The target is a DUF721 domain-containing protein from Candidatus Terrybacteria, and the binder is a nanobody, a single antibody domain of 114 residues. Both chains are numbered sequentially from the first residue shown, so the nanobody numbers don't follow the usual antibody schemes.

Target sequence: MGFLHLKQIIERERDAHPALREVGKIDGLRQAWETRGIALIPAPLQAHARSTVRLEAFRRECVVLRTEDASTAALLMMVRRDLLEVFRGHCPELSVRDVVIRHS

Starting nanobody: QVQLVESGGGLVQAGGSLRLSCAASGSTSGIILWGWYRQAPGKQRELVAAINSDGQTEYADSVKGRFTLSRDNAKNTVYLQMNSLKPEDTAVYYCNVLIGGFYWGQGTQVTVSS

The predicted pose of the binder on its target:
């Protein structure tokens, strides 16, 4: 009884707090990048890509990836369509529309 | 499986030109990305040029305007035309393709003397 009631309270509080909902979305998308998106980068370059690429945001149904490395940004842009399919497959409930690569 | 055969490397004077070739054989339908990478001694492998299935190309800033990537789909081959070569272009050049996973060639040495 107490555990079921607490679970319902936690879920209601999570749904009522937009920042917590956004964190949950970003965590799912970050997992998609770290487990499947990274495989679109050649293996010798993956360690560098892991250290320089951040999932910055999910806004207006677009996943925003940021990297300061120009080479990594170019590779991500070349496989942007395949990245989109990774995010859509991993997080279908988010209805991801596009992937945006920011170099800076 | 996909096999890659690189050719066209060699020794050239600064200001000269070379043309690298990378021919793919085997199960080549569905290649998503063709790329040329290079690695100088003691350095990390870096992207030089790439072309995707849509025909979009990208170049490293250091080679823009000097190198040109082209693709011959009938021969399953990409070419890297390297003009105005500089000593800093000296490296082993690797071709790769993305098709379900990455496949690499063995590399071809390019040496540019000043």
């Amino acid at each position: 009884m107490g555990f079921l009631h607490l679970k319902q309270i936690i879920e209601r509080e999570r749904d009522a707090h937009p920042a917590l909902r956004e964190v949950g979305k970003i965590d799912g998308l970050r997992q998609a990048w770290e487990t499947r998106g990274i495989a679109l980068i050649p293996a010798p370059l993956q360690a560098h890509a892991r250290s320089t690429v951040r999932l910055e945001a999910f806004r207006r149904e677009c996943v925003v990836l940021r990297t300061e490395d120009a080479s990594t940004a170019a590779l991500l842009m070349m496989v942007r369509r395949d990245l989109l399919e990774v995010f859509r497959g991993h997080c279908p409930e988010l209805s991801v529309r596009d992937v945006v690569i920011r170099h800076s | 499986q996909v096999q890659l055969v690189e050719s066209g490397g060699g020794l050239v004077q600064a200001g000269g030109s070379l043309r690298l070739s990378c021919a793919a054989s085997g199960s080549t339908s569905g290649i998503i990305l063709w790329g040329w990478y290079r690695q100088a001694p003691g350095k990390q492998r870096e992207l030089v040029a790439a072309i995707n299935s849509d025909g979009q190309t990208e170049y490293a800033d250091s080679v823009k305007g000097r190198f040109t990537l082209s693709r011959d789909n009938a021969k399953n081959t990409v070419y890297l035309q390297m003009n105005s070569l500089k000593p800093e272009d000296t490296a082993v050049y690797y071709c790769n393709v993305l098709i379900g996973g990455f496949y690499w060639g063995q590399g071809t040495q390019v040496t540019v003397s000043s």

The starting design is modelled against a mostly helical face of the target. Ile32 and Leu33 in CDR1 rest on target Asp82 and Met78. CDR2 gathers around the same methionine through Ala50, Asn52 and Glu58, with the Asn52 side chain also hydrogen-bonding to the backbone of Met78, while Asp54 pairs its charge with target Arg81. At the other end, Phe102 in CDR3 covers target Leu40, Ile41 and Pro42. Framework residues Tyr37, Leu47 and Trp104 fill in against target Pro42, Pro44, Leu45 and Leu75.

Every pose and every effect on binding described here comes from a structure prediction model's own appraisal of the interface; nothing is measured.

What happens to the starting design, the first running best, with I32L + I51T, one swap in CDR1 and one in CDR2?

Prediction: binding is far weaker, and the running best stays. Ile32 packs against target Asp82, and Ile51 only grazes target Met78. The mutant has no trustworthy pose, so its new contacts can't be read. Threonine is smaller and more polar than isoleucine, which may suit position 51 poorly, but the pair can't be separated.

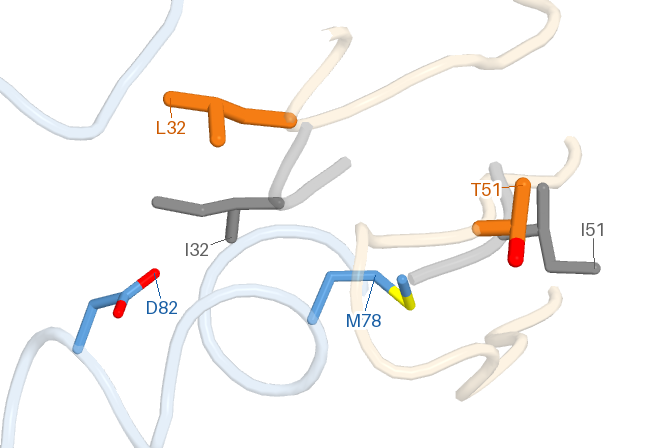
I32L + I51T near target Met78 and Asp82, with the old side chains gray, the new ones orange and the target's residues blue. Here and below, any dashes link polar atoms that lie close in one sampled model; a bond that most other predictions lack is treated as absent in the text.

Does CDR2 accept a large ring and an acid together, as I51Y + N52D?

Prediction: affinity falls sharply, so the design is unchanged. Before the swaps, Ile51 lies at the edge of target Met78, while Asn52 packs on that residue and hydrogen-bonds to its backbone. The model commits to no arrangement afterwards. A negative charge beside a greasy methionine is a likely handicap, though Tyr51 may be equally to blame.

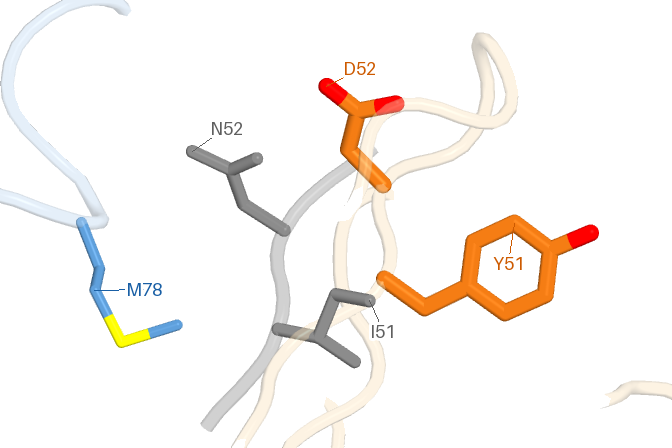
I51Y + N52D beside target Met78.

What does I99R do, placing a long, positively charged side chain in CDR3?

Prediction: binding is far stronger, and I99R joins the running best. The contacts don't explain why. Neither Ile99 nor Arg99 holds a steady contact with the target. Elsewhere, the binder's own Arg45 now packs on target Pro44, while Tyr37 lets go of target Leu75, which is a modest exchange for so large a gain.

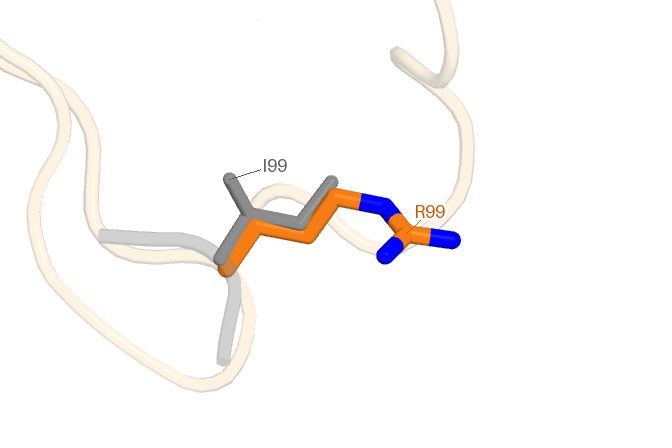
I99R in CDR3, where no target residue lies close enough to be drawn.

How does the running best, now carrying Arg99, respond to N52W + L98F, two aromatic swaps in CDR2 and CDR3?

Prediction: affinity falls a long way, and neither swap is kept. Asn52 gives up its place, with its packing on target Met78 and its hydrogen bond to that residue's backbone. Leu98 touches target Leu40 and Val79 only lightly. No dependable pose emerges for the mutant. Tryptophan is far bulkier than asparagine, a plausible problem, but Phe98 could share it.

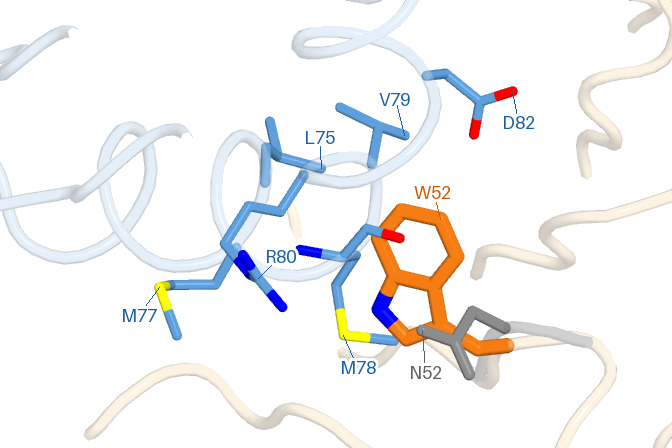
N52W laid onto the earlier design's pose, near target Met77, Met78, Val79 and Asp82.

Can position 51 in CDR2 take an aromatic ring when it is the only swap, as I51F?

Prediction: no; binding is far weaker, and Ile51 remains. Its contact with target Met78 is slight, yet the model loses confidence in the whole docking once phenylalanine replaces it. The likely reason is size, since a flat ring needs different room from a branched aliphatic chain.

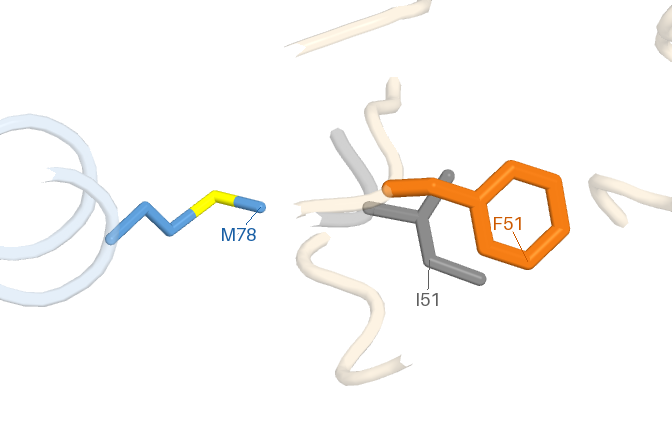
I51F beside target Met78.

What if Asn96, at the start of CDR3, becomes greasy through N96L?

Prediction: affinity drops sharply, and the running best holds. Asn96 makes only faint contact with target Pro42, so little direct contact is at stake. No reliable placement is found for Leu96, and the contacts don't account for the size of the loss.

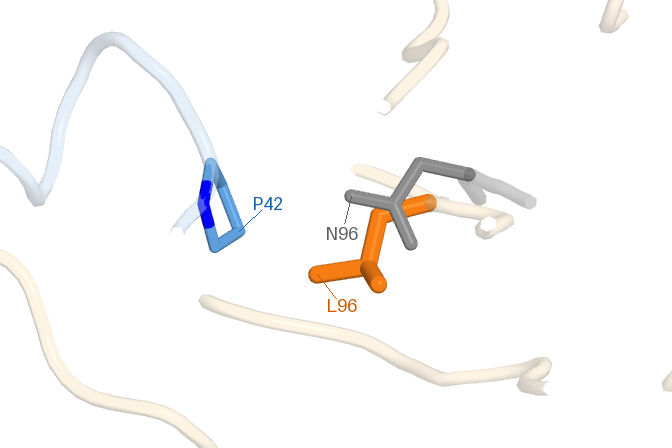
N96L near target Pro42.

Would removing the side chain at that position, with N96G, be gentler?

Prediction: it isn't, as binding is again far weaker and Asn96 stays. The faint touch on target Pro42 is all that the interface shows at risk, but the docking becomes uncertain. Glycine is more flexible than asparagine, so a less settled CDR3 is one possible cause.

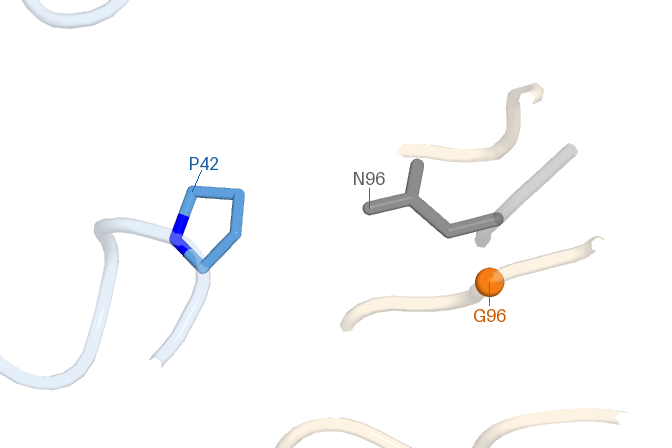
N96G near target Pro42.

And a long, positively charged chain at the same place, N96K?

Prediction: affinity falls just as heavily, and the design goes forward without it. Asn96 again starts from its marginal contact with target Pro42, and Lys96 has no pose worth reading. Greasy, absent and charged side chains all fail here, which hints that asparagine matters to the loop itself more than to the target.

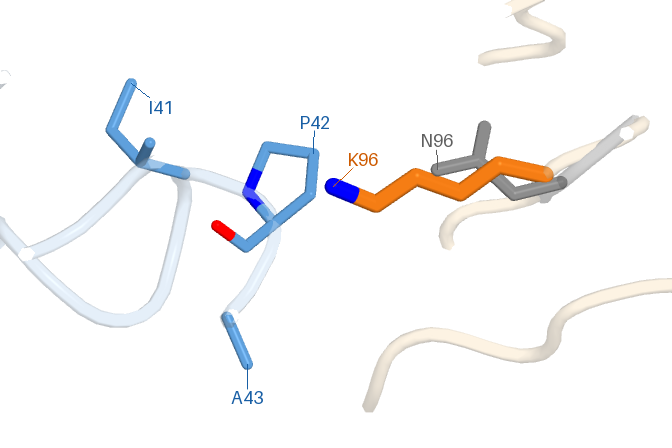
N96K laid onto the earlier design's pose, near target Ile41, Pro42 and Ala43.

How does CDR2 fare with N52L + D54Y, which trades an amide and an acid for a greasy chain and a ring?

Prediction: binding is far weaker, and both swaps are dropped. Asn52 holds target Met78 by packing and a hydrogen bond to its backbone, and Asp54 forms a salt bridge with target Arg81. The mutant has no confident docking. Leucine's side chain can't hydrogen-bond and tyrosine carries no negative charge, so both anchors are probably lost, in shares that can't be told apart.

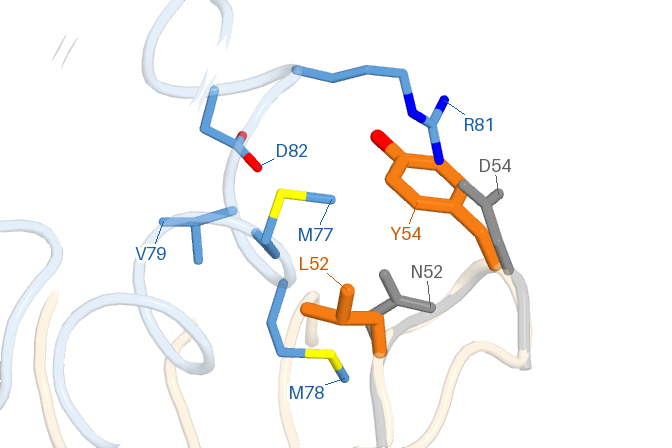
N52L + D54Y laid onto the earlier design's pose, near target Met78, Arg81 and Asp82.

Can more bulk at the far end of CDR2, Q56Y + T57M, add grip?

Prediction: affinity falls, plainly but less drastically, and the running best is kept. Gln56 and Thr57 both begin with slight contact to target Met78. Tyr56 does pack on that methionine, but Met57 has no steady contact, and Ile32 in CDR1 loses target Asp82. Perhaps the added bulk shifts the balance between the loops.

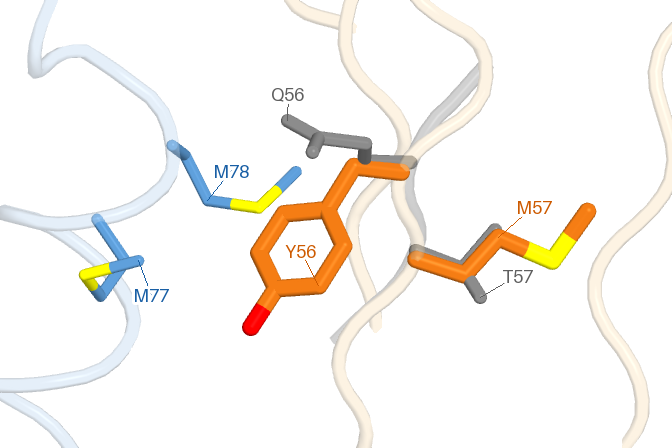
Q56Y + T57M near target Met77 and Met78.

Does a ring with a hydroxyl suit CDR3 position 98, as L98Y?

Prediction: binding is far weaker, and Leu98 stays. This leucine lightly touches target Leu40 and Val79, both greasy. With tyrosine the model finds no pose it trusts. A larger, more polar side chain probably fits this spot less well.

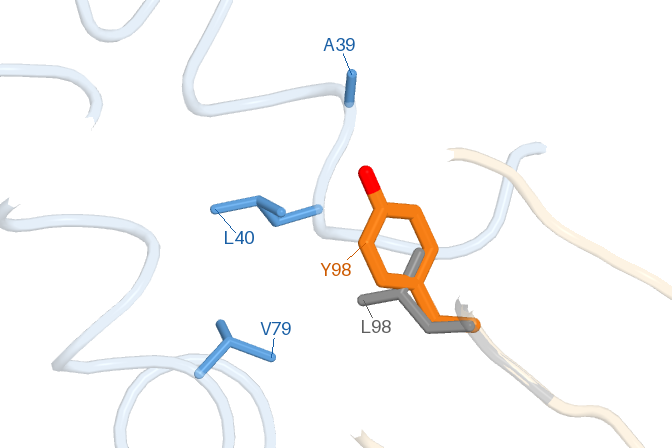
L98Y laid onto the earlier design's pose, near target Ala39, Leu40 and Val79.

What follows from N52K + F102A, which adds charge in CDR2 and removes a ring from CDR3?

Prediction: affinity falls sharply, leaving the running best as it was. Asn52 gives up its packing and hydrogen bond at target Met78, while Phe102 gives up its cover over target Leu40, Ile41 and Pro42. The new pose is unreliable. Alanine is too small to replace a ring's contact area, a likely cost, though Lys52 may add its own.

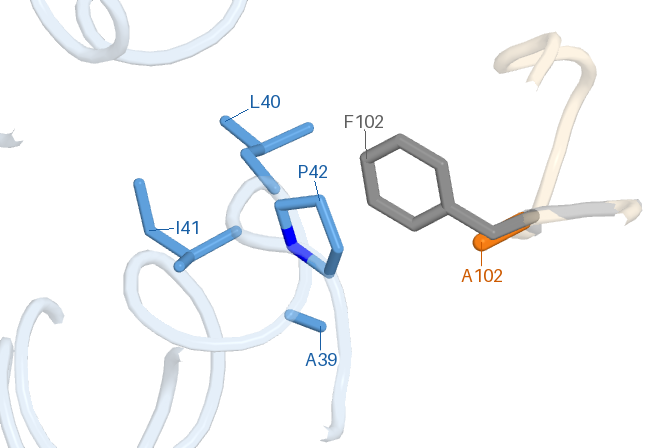
F102A laid onto the earlier design's pose, near target Leu40, Ile41 and Pro42.

What about I51L + F102H, a close aliphatic relative in CDR2 and a more polar ring in CDR3?

Prediction: binding is stronger, by a clear margin, and both swaps enter the running best. Leu51 touches target Met78 as lightly as Ile51 did. His102 keeps the packing on target Leu40, Ile41 and Pro42, and its side chain adds hydrogen bonds to the backbone of Ala39 and Leu40. Those bonds are the likelier source of the gain, but the swaps aren't tested separately.

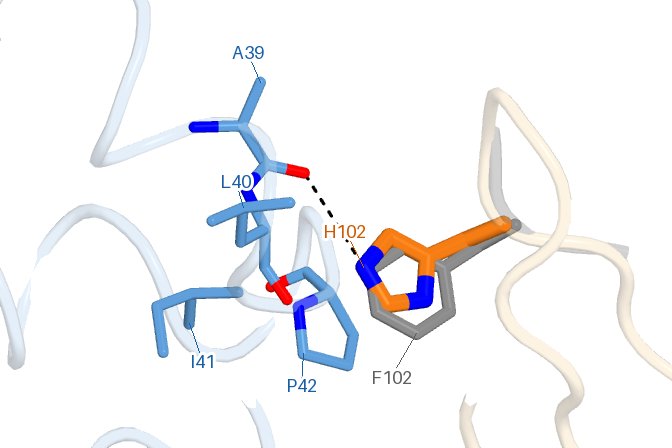
F102H near target Ala39, Leu40, Ile41 and Pro42.

With Leu51 and His102 in place, what does N52D do by itself?

Prediction: affinity falls severely, and Asn52 is retained. Here the pose can be read: Asp52 still packs on target Met78, but the hydrogen bond to its backbone is gone, and Gln56 also stops packing there. The neutral amide seems to suit this spot better than a charged acid of similar size.

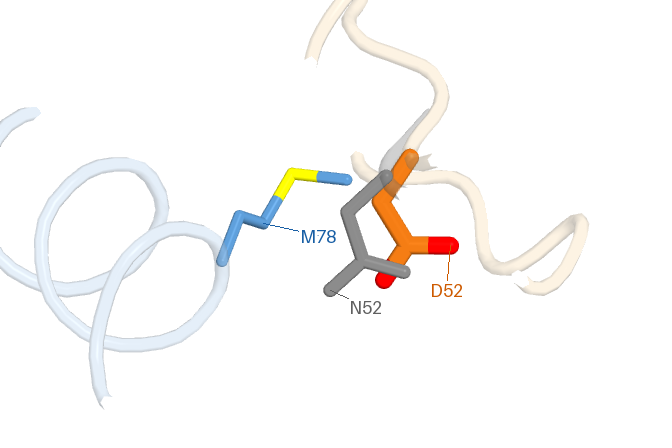
N52D beside target Met78.

Can the acid at the end of CDR2 give way to a ring, as E58Y?

Prediction: yes; binding is stronger, again by a clear margin, and Tyr58 is carried forward. Glu58 packs on target Ala74 and Met78, whereas Tyr58 packs on Ser71 and Ala74. Around it, Leu47 gains Ser71 and Ala50 gains Met78, while Gln56 loses Met78. An uncharged ring probably suits this small, mostly greasy patch better than an acid.

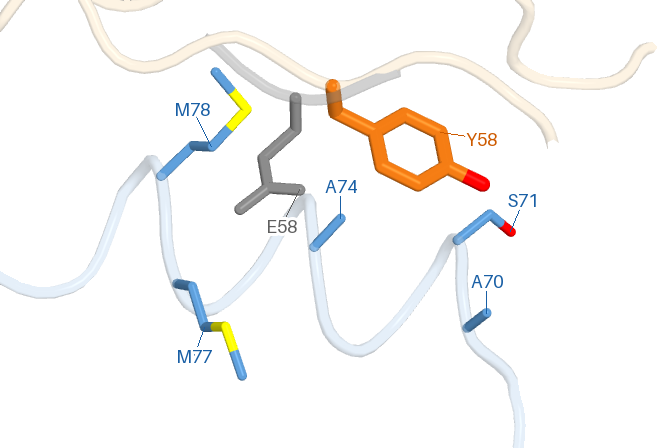
E58Y near target Ser71, Ala74 and Met78.

How does this newest running best take A50Y + H102I, a large ring in CDR2 and a greasy chain in CDR3?

Prediction: affinity falls far, and neither swap is adopted. Ala50 packs on target Met78; His102 packs on Leu40, Ile41 and Pro42 and hydrogen-bonds to the backbone of Ala39 and Leu40. The mutant yields no credible pose. Isoleucine's side chain can't hydrogen-bond, and tyrosine is much larger than alanine, so either swap could be responsible.

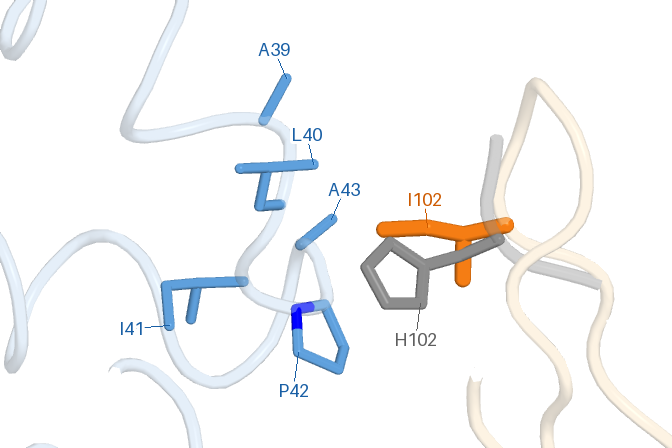
H102I laid onto the earlier design's pose, near target Ala39, Leu40, Ile41 and Pro42.

The overall best is therefore the nanobody carrying I99R + I51L + F102H + E58Y, with predicted binding far stronger than the starting design's.

Best design: QVQLVESGGGLVQAGGSLRLSCAASGSTSGIILWGWYRQAPGKQRELVAALNSDGQTYYADSVKGRFTLSRDNAKNTVYLQMNSLKPEDTAVYYCNVLRGGHYWGQGTQVTVSS

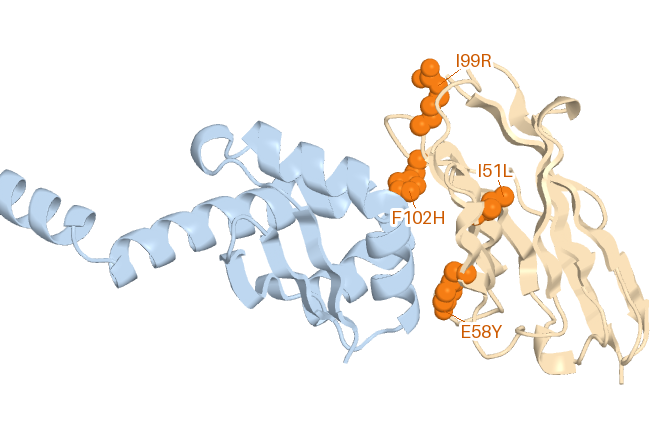
The whole complex, with the target pale blue, the nanobody pale orange and the side chains that differ from the start shown as orange spheres.

What does this target want from a binder? The predictions favor a compact CDR2 around target Met78. Position 52 wants asparagine, which both packs and hydrogen-bonds there; aspartate alone is far worse, and tryptophan, leucine and lysine fail in company. Position 51 favors a plain aliphatic chain: phenylalanine alone fails, and leucine is accepted alongside F102H. Position 58 prefers tyrosine to glutamate, over Ser71 and Ala74. Asp54 is worth keeping for its salt bridge with Arg81, though its one swap came paired with another.

In CDR3, position 102 appears to want a ring that can also hydrogen-bond, as histidine does at Ala39 and Leu40, but every test there came with a second swap. Asn96 and Leu98 are best left alone despite their faint contacts, and Arg99 helps for reasons the contacts don't show. Leu33, Tyr37, Arg45, Leu47 and Trp104 complete the modelled interface but are never swapped, so their importance is untested. Above all, avoid bulky or charged newcomers beside Met78, and don't take a weak contact as permission to change a residue.